# Side-chain replacements in a minibinder for UPF0125 protein EIG79_03785

The target is UPF0125 protein EIG79_03785, from Pasteurellaceae.

Target sequence: MTKLKIEVAYALPDRYFLKTLHMEQGTTVQTAILQSGILHQFNDIDLRENKIGIFSRPAKLTDVLENGDRIEIYRPLLADPKEIRRKRAAQQLQEQQAQKQAEKEAKKLAKQLAQQADTEPTQEDTTNA

Starting binder: GEEYTEEELELIRAQRLYEAALTAAVLKKAEEMGGAENPVVTEEDIREYYEIYKETWLEYFLQ

Predicted starting complex, target first:
């Protein structure tokens, strides 16, 4: 049986990992990644989180490799939309509570100013010129 | 909610296309520079691959 020639790649904007492996027929994406040593060199890779591709198409860790495959490990989401939504909801709640407190204080101040106006003589609009 | 909205799914797809484009651009630049350890890629380098992959992915999933 002829061994498979496999590449494992991980790219950052300013550096990369690219390693060629010779694997037995029937081997998987996961086995190739583990055998490449990439996980010892990059401690930010977590195969539960990072997405994998073969020739820029989605792949699974259990996929069986073919000769010439290049496995690509992609960086994790820079901003997870679900976490952004959760953060915005928490921020909106804080802003709503702050608005309620500010409105309460403004109402209190307006009442104080109205009472103060009642005790001081001023030119009122009730007298027409 | 554990589910992504459709808009969020599109953002995820776009980010994954970008990462695939980044990978292609970095590896190509490294090859052009004779295996340089720290290839310098520009946003334009990445965008070239992104537009190719974006068109291919749209065609692939819209069938």
């Amino acid at each position: 049986m002829t061994k498979l020639k496999i590449e494992v790649a991980y790219a950052l904007p300013d550096r990369y990992f690219l390693k060629t492996l010779h694997m037995e027929q029937g081997t998987t994406v996961q086995t190739a990644i583990l055998q490449s040593g990439i996980l010892h060199q990059f401690n930010d890779i977590d195969l539960r989180e990072n997405k994998i591709g073969i020739f820029s198409r989605p792949a699974k860790l259990t996929d069986v490799l073919e000769n010439g495959d290049r496995i690509e490990i992609y960086r994790p989401l820079l901003a997870d939309p679900k976490e952004i939504r959760r953060k915005r909801a928490a921020q909106q709640l804080q802003e709503q509570q702050a608005q309620k407190q500010a409105e309460k204080e403004a109402k209190k101040l307006a009442k104080q100013l109205a009472q103060q106006a009642d005790t001081e003589p001023t030119q009122e609009d009730t007298t027409n010129a | 909610g554990e589910e992504y909205t459709e808009e969020e799914l599109e953002l995820i797809r776009a980010q994954r296309l970008y990462e695939a484009a980044l990978t292609a651009a970095v590896l190509k630049k490294a090859e052009e520079m004779g295996g340089a350890e720290n290839p310098v890629v520009t946003e334009e380098d990445i965008r070239e691959y992104y537009e190719i992959y974006k068109e291919t992915w749209l065609e692939y999933f819209l069938q």

All structures and outcomes here are model predictions, and none comes from an experiment.

## Candidate 1: E19D+V26F

E19D+V26F is predicted to be strongly unfavorable for binding, with no reliable pose. Binder E19 starts out in a salt bridge with target R75, and V26 rests against target A11 and Y16. Aspartate may fall short of the arginine, or phenylalanine may crowd the valine's site. The starting design stays.

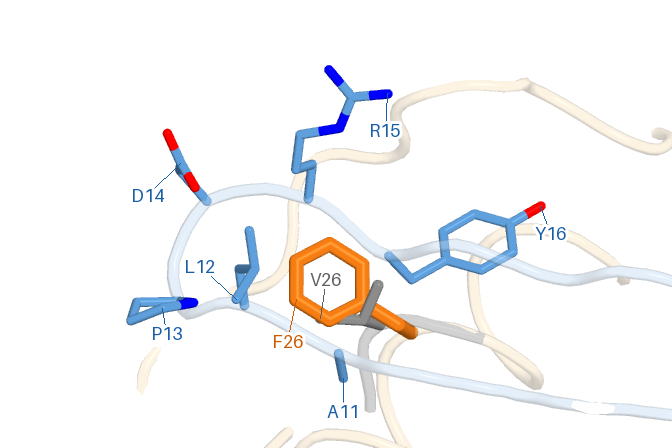
V26F beside target A11 and Y16, with the old side chain gray, the new one orange and target residues blue. Throughout, dashed lines are the polar contacts of just the one model drawn; the discussion ignores those that don't recur across predictions.

## Candidate 2: E3D+T23Q

Should the binder carry E3D+T23Q, its affinity is expected to fall. D3 keeps the backbone hydrogen bond to target R85. Q23 trades target E72 for Y74 and a hydrogen bond to the I73 backbone, while binder N38 loses its bond to target D14. The exchange apparently does not pay, and both replacements are dropped.

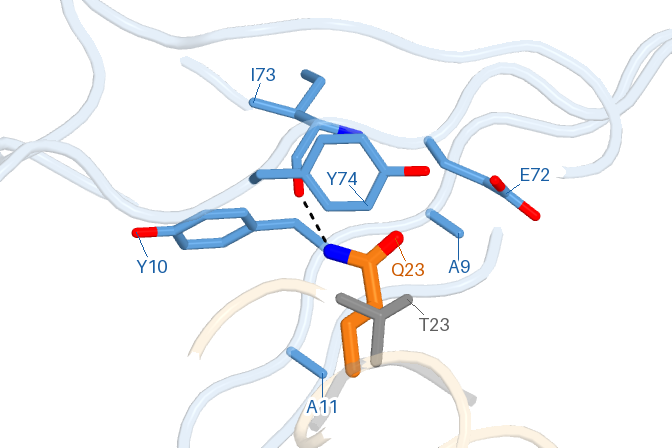
T23Q with target A11, E72, I73 and Y74.

## Candidate 3: R16D+L22Q+A30Q

Variant R16D+L22Q+A30Q behaves in the model as a severely compromised binder and is set aside. It cannot be placed with confidence. The original residues lie against target K51, P13 and Y16, respectively. Aspartate would remove a repulsion with K51, but polar glutamines may suit the proline and tyrosine rings poorly.

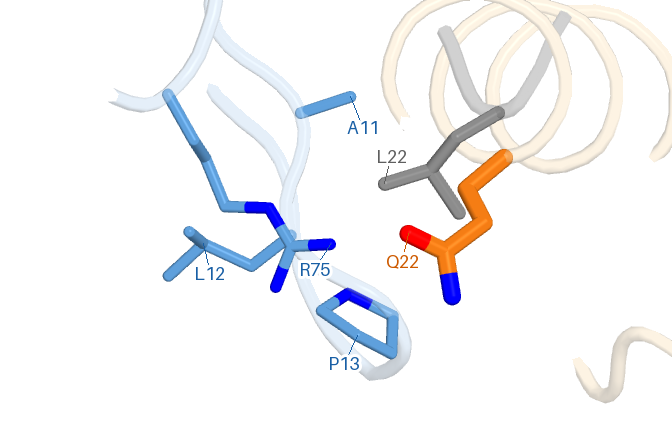
L22Q laid onto the earlier design's pose, near target P13 and R75.

## Candidate 4: E8D+N38K

The E8D+N38K variant is predicted to bind about as strongly as the running best. Though shorter, D8 still touches target P81 and pairs with R85. K38 only grazes target D14, and binder E3 loses its backbone bond to target R85. Either acid seems workable at position 8, but the starting design stays.

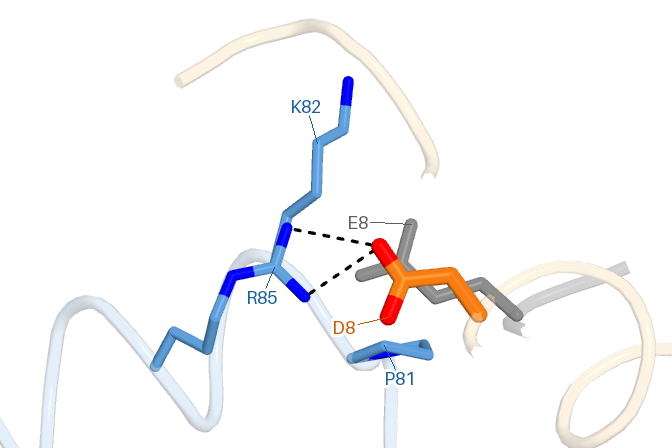
E8D with target P81, K82 and R85.

## Candidate 5: E2D+I12V+E19L

E2D+I12V+E19L is computed to be favorable for binding and becomes the running best. L19 gives up the salt bridge to target R75 and lies against R75 and L78. V12 keeps target L77 and P81, while D2 loses the salt bridge to target K82 but keeps that to R86. Leucine may suit the nonpolar stem of R75, although its contribution is not isolated.

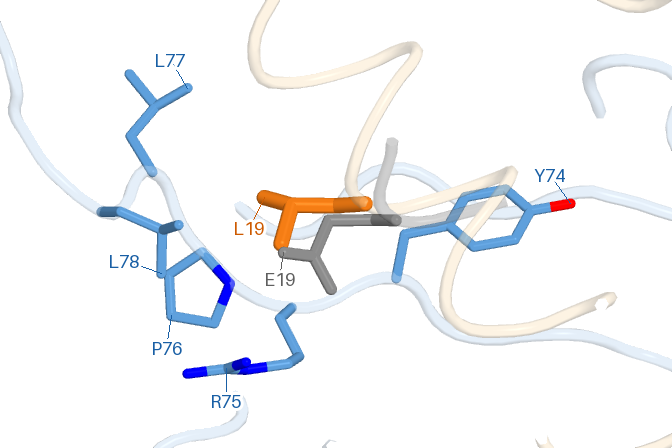
E19L with target Y74, R75 and L78.

## Candidate 6: L22Y+L62I

Should the binder carry L22Y+L62I, its predicted affinity will rise. Where L22 meets target P13, Y22 reaches target A11, L12 and R75 and hydrogen-bonds to the L12 backbone. This plausibly outweighs contacts lost by binder T23, L27 and N38, since position 62 has no lasting contact before or after. Both replacements carry forward.

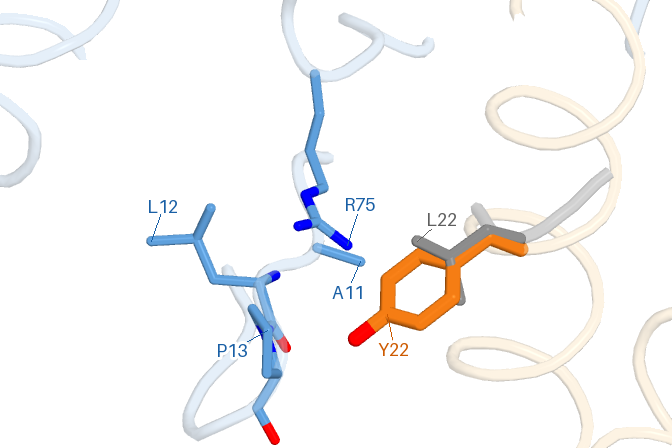
L22Y with target A11, L12, P13 and R75.

## Candidate 7: Q15S+W57T

Variant Q15S+W57T is modelled as a much poorer binder and is dropped. In the running best, Q15 hydrogen-bonds to the backbone of target L78 and A79. Serine seems too short for this and only brushes target L77. T57 still touches target S56 but lacks the tryptophan's backbone bond there and its contact with P58. Either replacement could contribute.

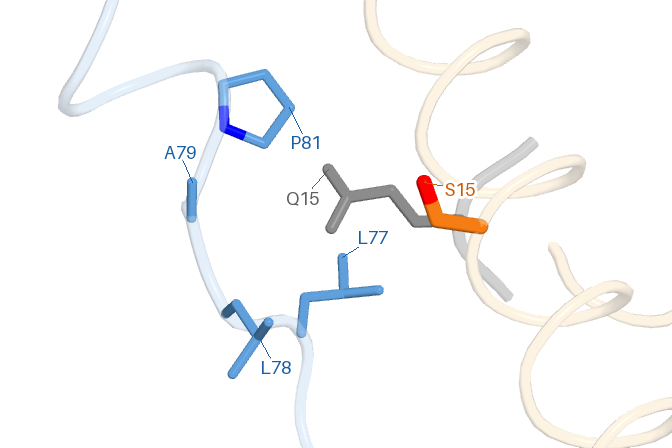
Q15S with target L77, L78 and A79.

## Candidate 8: R16I+Y53S

In the prediction, the R16I+Y53S variant binds far less strongly than the running best, which stays. I16 keeps contact with target K51 and removes the like charge beside it. S53, however, loses the tyrosine's hydrogen bond and most of its contact with target S56, making it the likelier cause.

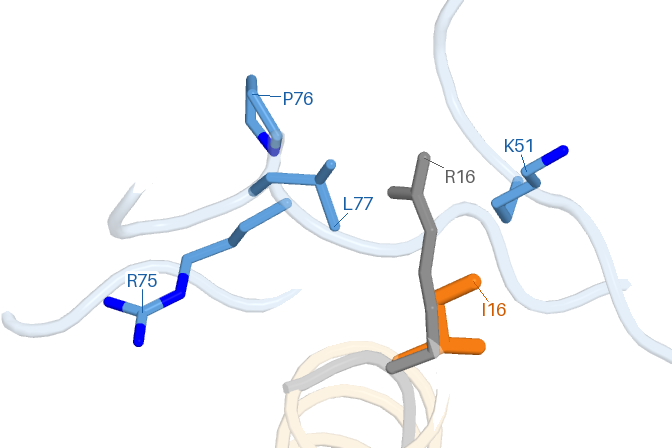
R16I with target K51 and L77.

## Candidate 9: V12I+R16Y+W57T

V12I+R16Y+W57T is predicted to be favorable for binding, and all three carry forward. Binder Y16 spreads across target K51, Y74 and L77, so a broad, neutral ring plausibly fits better than a positive charge. The restored I12 keeps the same partners, and T57 hydrogen-bonds to target S56 and touches R57.

W57T is tolerated here, which casts suspicion on Q15S in candidate 7. Yet binder Q15 now loses its bond to target L78, so that bond appears dispensable.

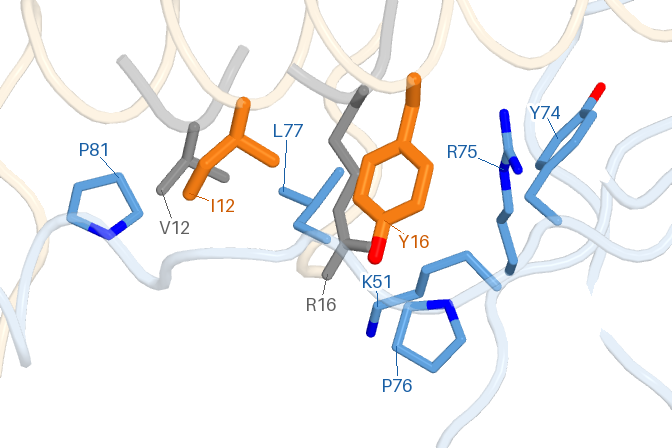
R16Y+V12I with target K51, Y74, L77 and P81.

## Candidate 10: D2E+L17E+N38T

Should the binder carry D2E+L17E+N38T, its computed affinity will fall sharply. E2 keeps the backbone bond to target K82, and E17 makes no stable contact. T38 extends from target D14 to R15 and Y16, but binder L27 and A36 lose interactions with that tyrosine, and T57 loses its bond to target S56. These losses may outweigh the gain, and the candidate is dropped.

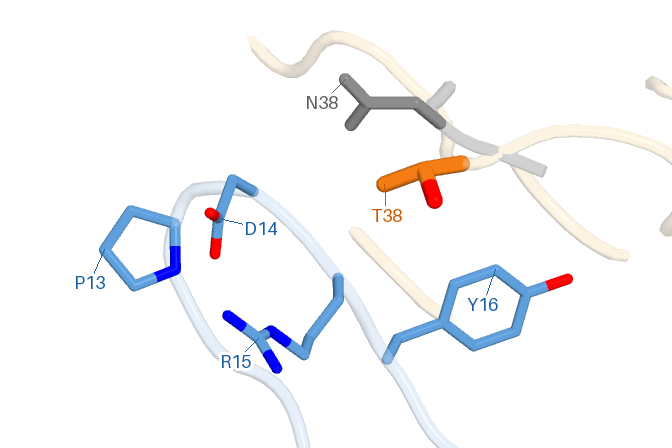
N38T with target D14, R15 and Y16.

## Candidate 11: E37D+N38Y+F61I

Variant E37D+N38Y+F61I behaves as a badly compromised binder in the model and is not kept. Y38 gains hydrogen bonds to the backbone of target L12 and P13, but binder A36 and T57 again lose theirs. I61 gives up target P58 and Y74, and D37 loses an already faint contact. New bonds do not seem to repay the disruption in both binder loops.

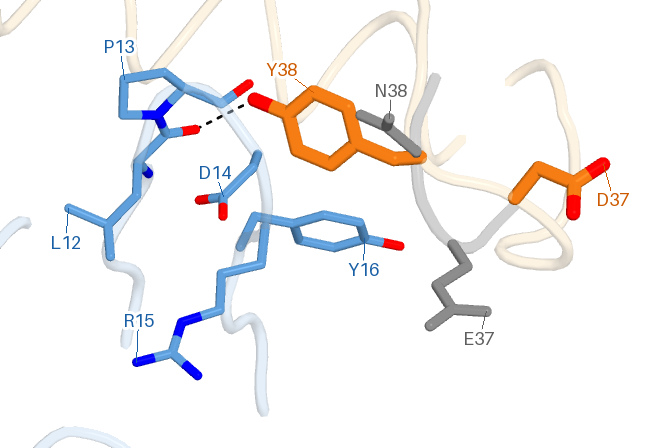
N38Y+E37D with target L12, P13, D14 and Y16.

## Candidate 12: D2F+Y4W+L19P

The D2F+Y4W+L19P variant is expected to bind far less strongly than the running best and is discarded. The pose shifts, and F2 and W4 abandon the target's D80 and K82 patch. P19 keeps target Y74 but loses R75. Proline lacks the backbone hydrogen that a helix relies on, so distortion may add to the damage.

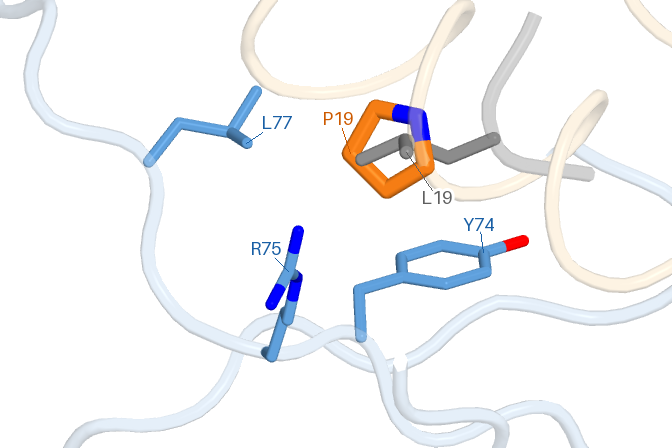
L19P with target Y74, R75 and L77.

## Candidate 13: E8L+E37A+T56I

E8L+E37A+T56I is computed to be highly unfavorable for binding and is dropped. L8 touches target P81 and K82 but cannot form the salt bridge to R85, and binder E3 and Y4 lose their hydrogen bonds. Binder L11 gains target I84 and R88, while A37 and I56 remain peripheral. The missing negative charge at position 8 is a plausible cause.

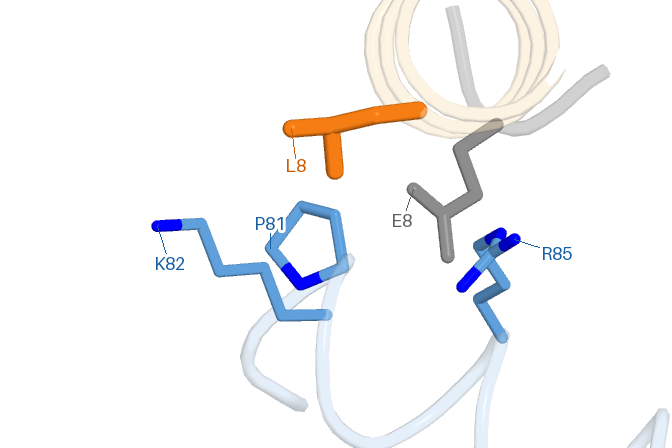
E8L with target P81, K82 and R85.

## Candidate 14: Y16L+L17S+F61Q

Should the binder carry Y16L+L17S+F61Q, its affinity is predicted to drop steeply. L16 keeps target K51 and L77 but misses Y74. Q61 leaves target P58 and Y74, and S17 loses a marginal contact with target S56. Removing both aromatic rings from around target Y74 may be the main cost. The running best stays.

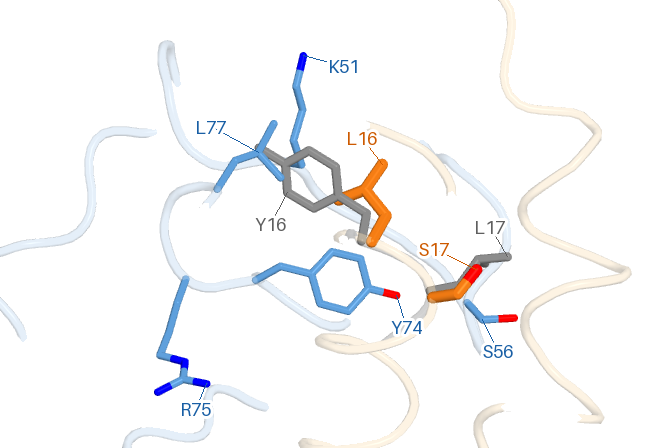
Y16L+L17S with target K51, S56, Y74 and L77.

## Candidate 15: Y4H+E37I+E59R

Variant Y4H+E37I+E59R is modelled as a greatly weakened binder and is set aside. H4 loses target D80 and K82, R59 leaves target P58, and I37 only skims the surface. Binder E3, E8 and I12 also lose contacts while others form farther along the helix, suggesting that the binder's N-terminal end comes loose.

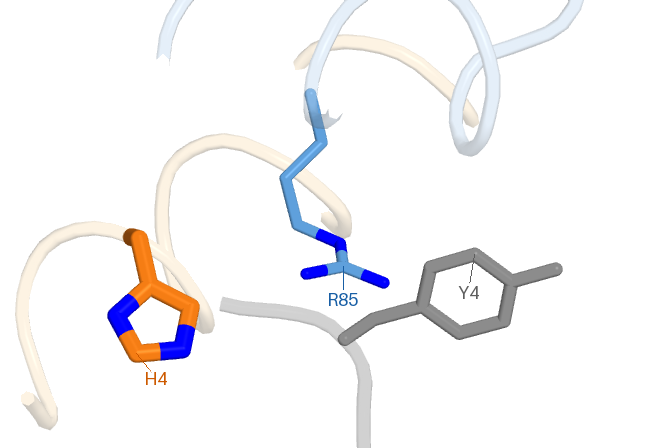
Y4H near target R85, with the old binder laid onto the new pose.

## Candidate 16: Y4W+Y53S

The Y4W+Y53S variant is predicted to bind far less strongly than the running best, and no dependable pose emerges. Beforehand, Y4 hydrogen-bonds to target D80 and Y53 rests on target S56. Tryptophan is bulkier and lacks the hydroxyl, while serine lacks the ring. Each appears in an earlier large loss, though never alone, and neither is kept.

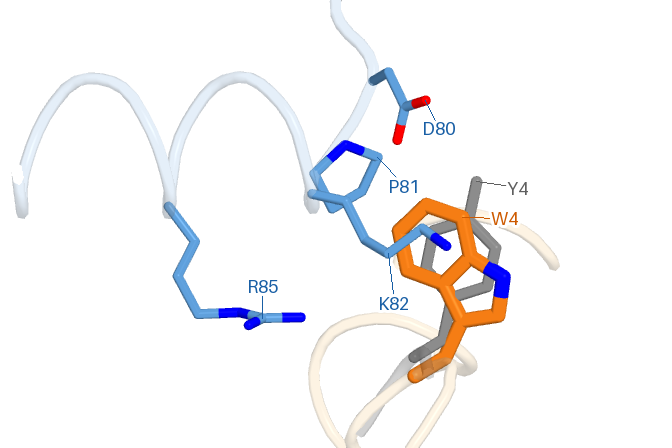
Y4W laid onto the earlier design's pose, near target D80 and K82.

## The overall best

Candidate 9 is the overall best, with a far better prediction than the start. Its net replacements are E2D+R16Y+E19L+L22Y+W57T+L62I, and its interface is modelled with confidence.

Final binder: GDEYTEEELELIRAQYLYLAAYTAAVLKKAEEMGGAENPVVTEEDIREYYEIYKETTLEYFIQ

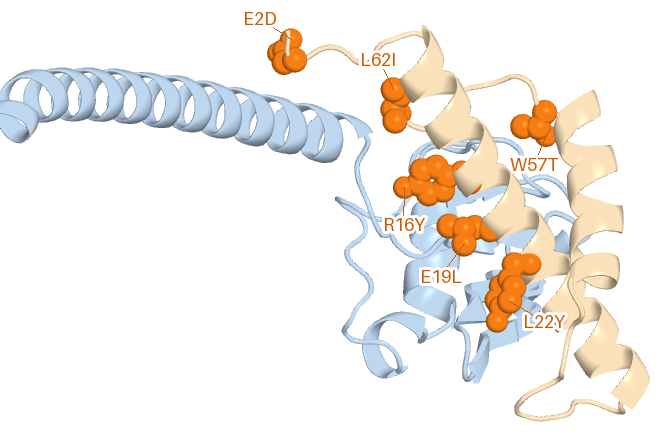
The final complex, with the target pale blue, the binder pale orange and side chains that differ from the start as orange spheres.

## What this target wants

Because every candidate combines replacements, preferences at single positions are inferences. Along the middle of the binder's first helix, the predictions favor uncharged side chains: tyrosine at 16 against target K51, Y74 and L77, leucine at 19 against target Y74 and R75, and tyrosine at 22 bonding to the target L12 backbone. Isoleucine or valine serves at 12. Compact T23, V26 and A30, together with L27, cover the target strands around A11 and Y16.

Near the binder's N-terminus, they favor tyrosine at 4 for target D80 and an acid at 8 for target R85. Toward the C-terminus, they favor aromatic rings at 53 and 61 against target S56, P58 and Y74, while position 57 accepts threonine.

The predictions argue against serine at binder positions 15 and 53, proline within the first helix, and glutamine on the face that meets the target strands. Added contacts at binder position 38 also look unhelpful when the A36 backbone bond to target Y16 disappears.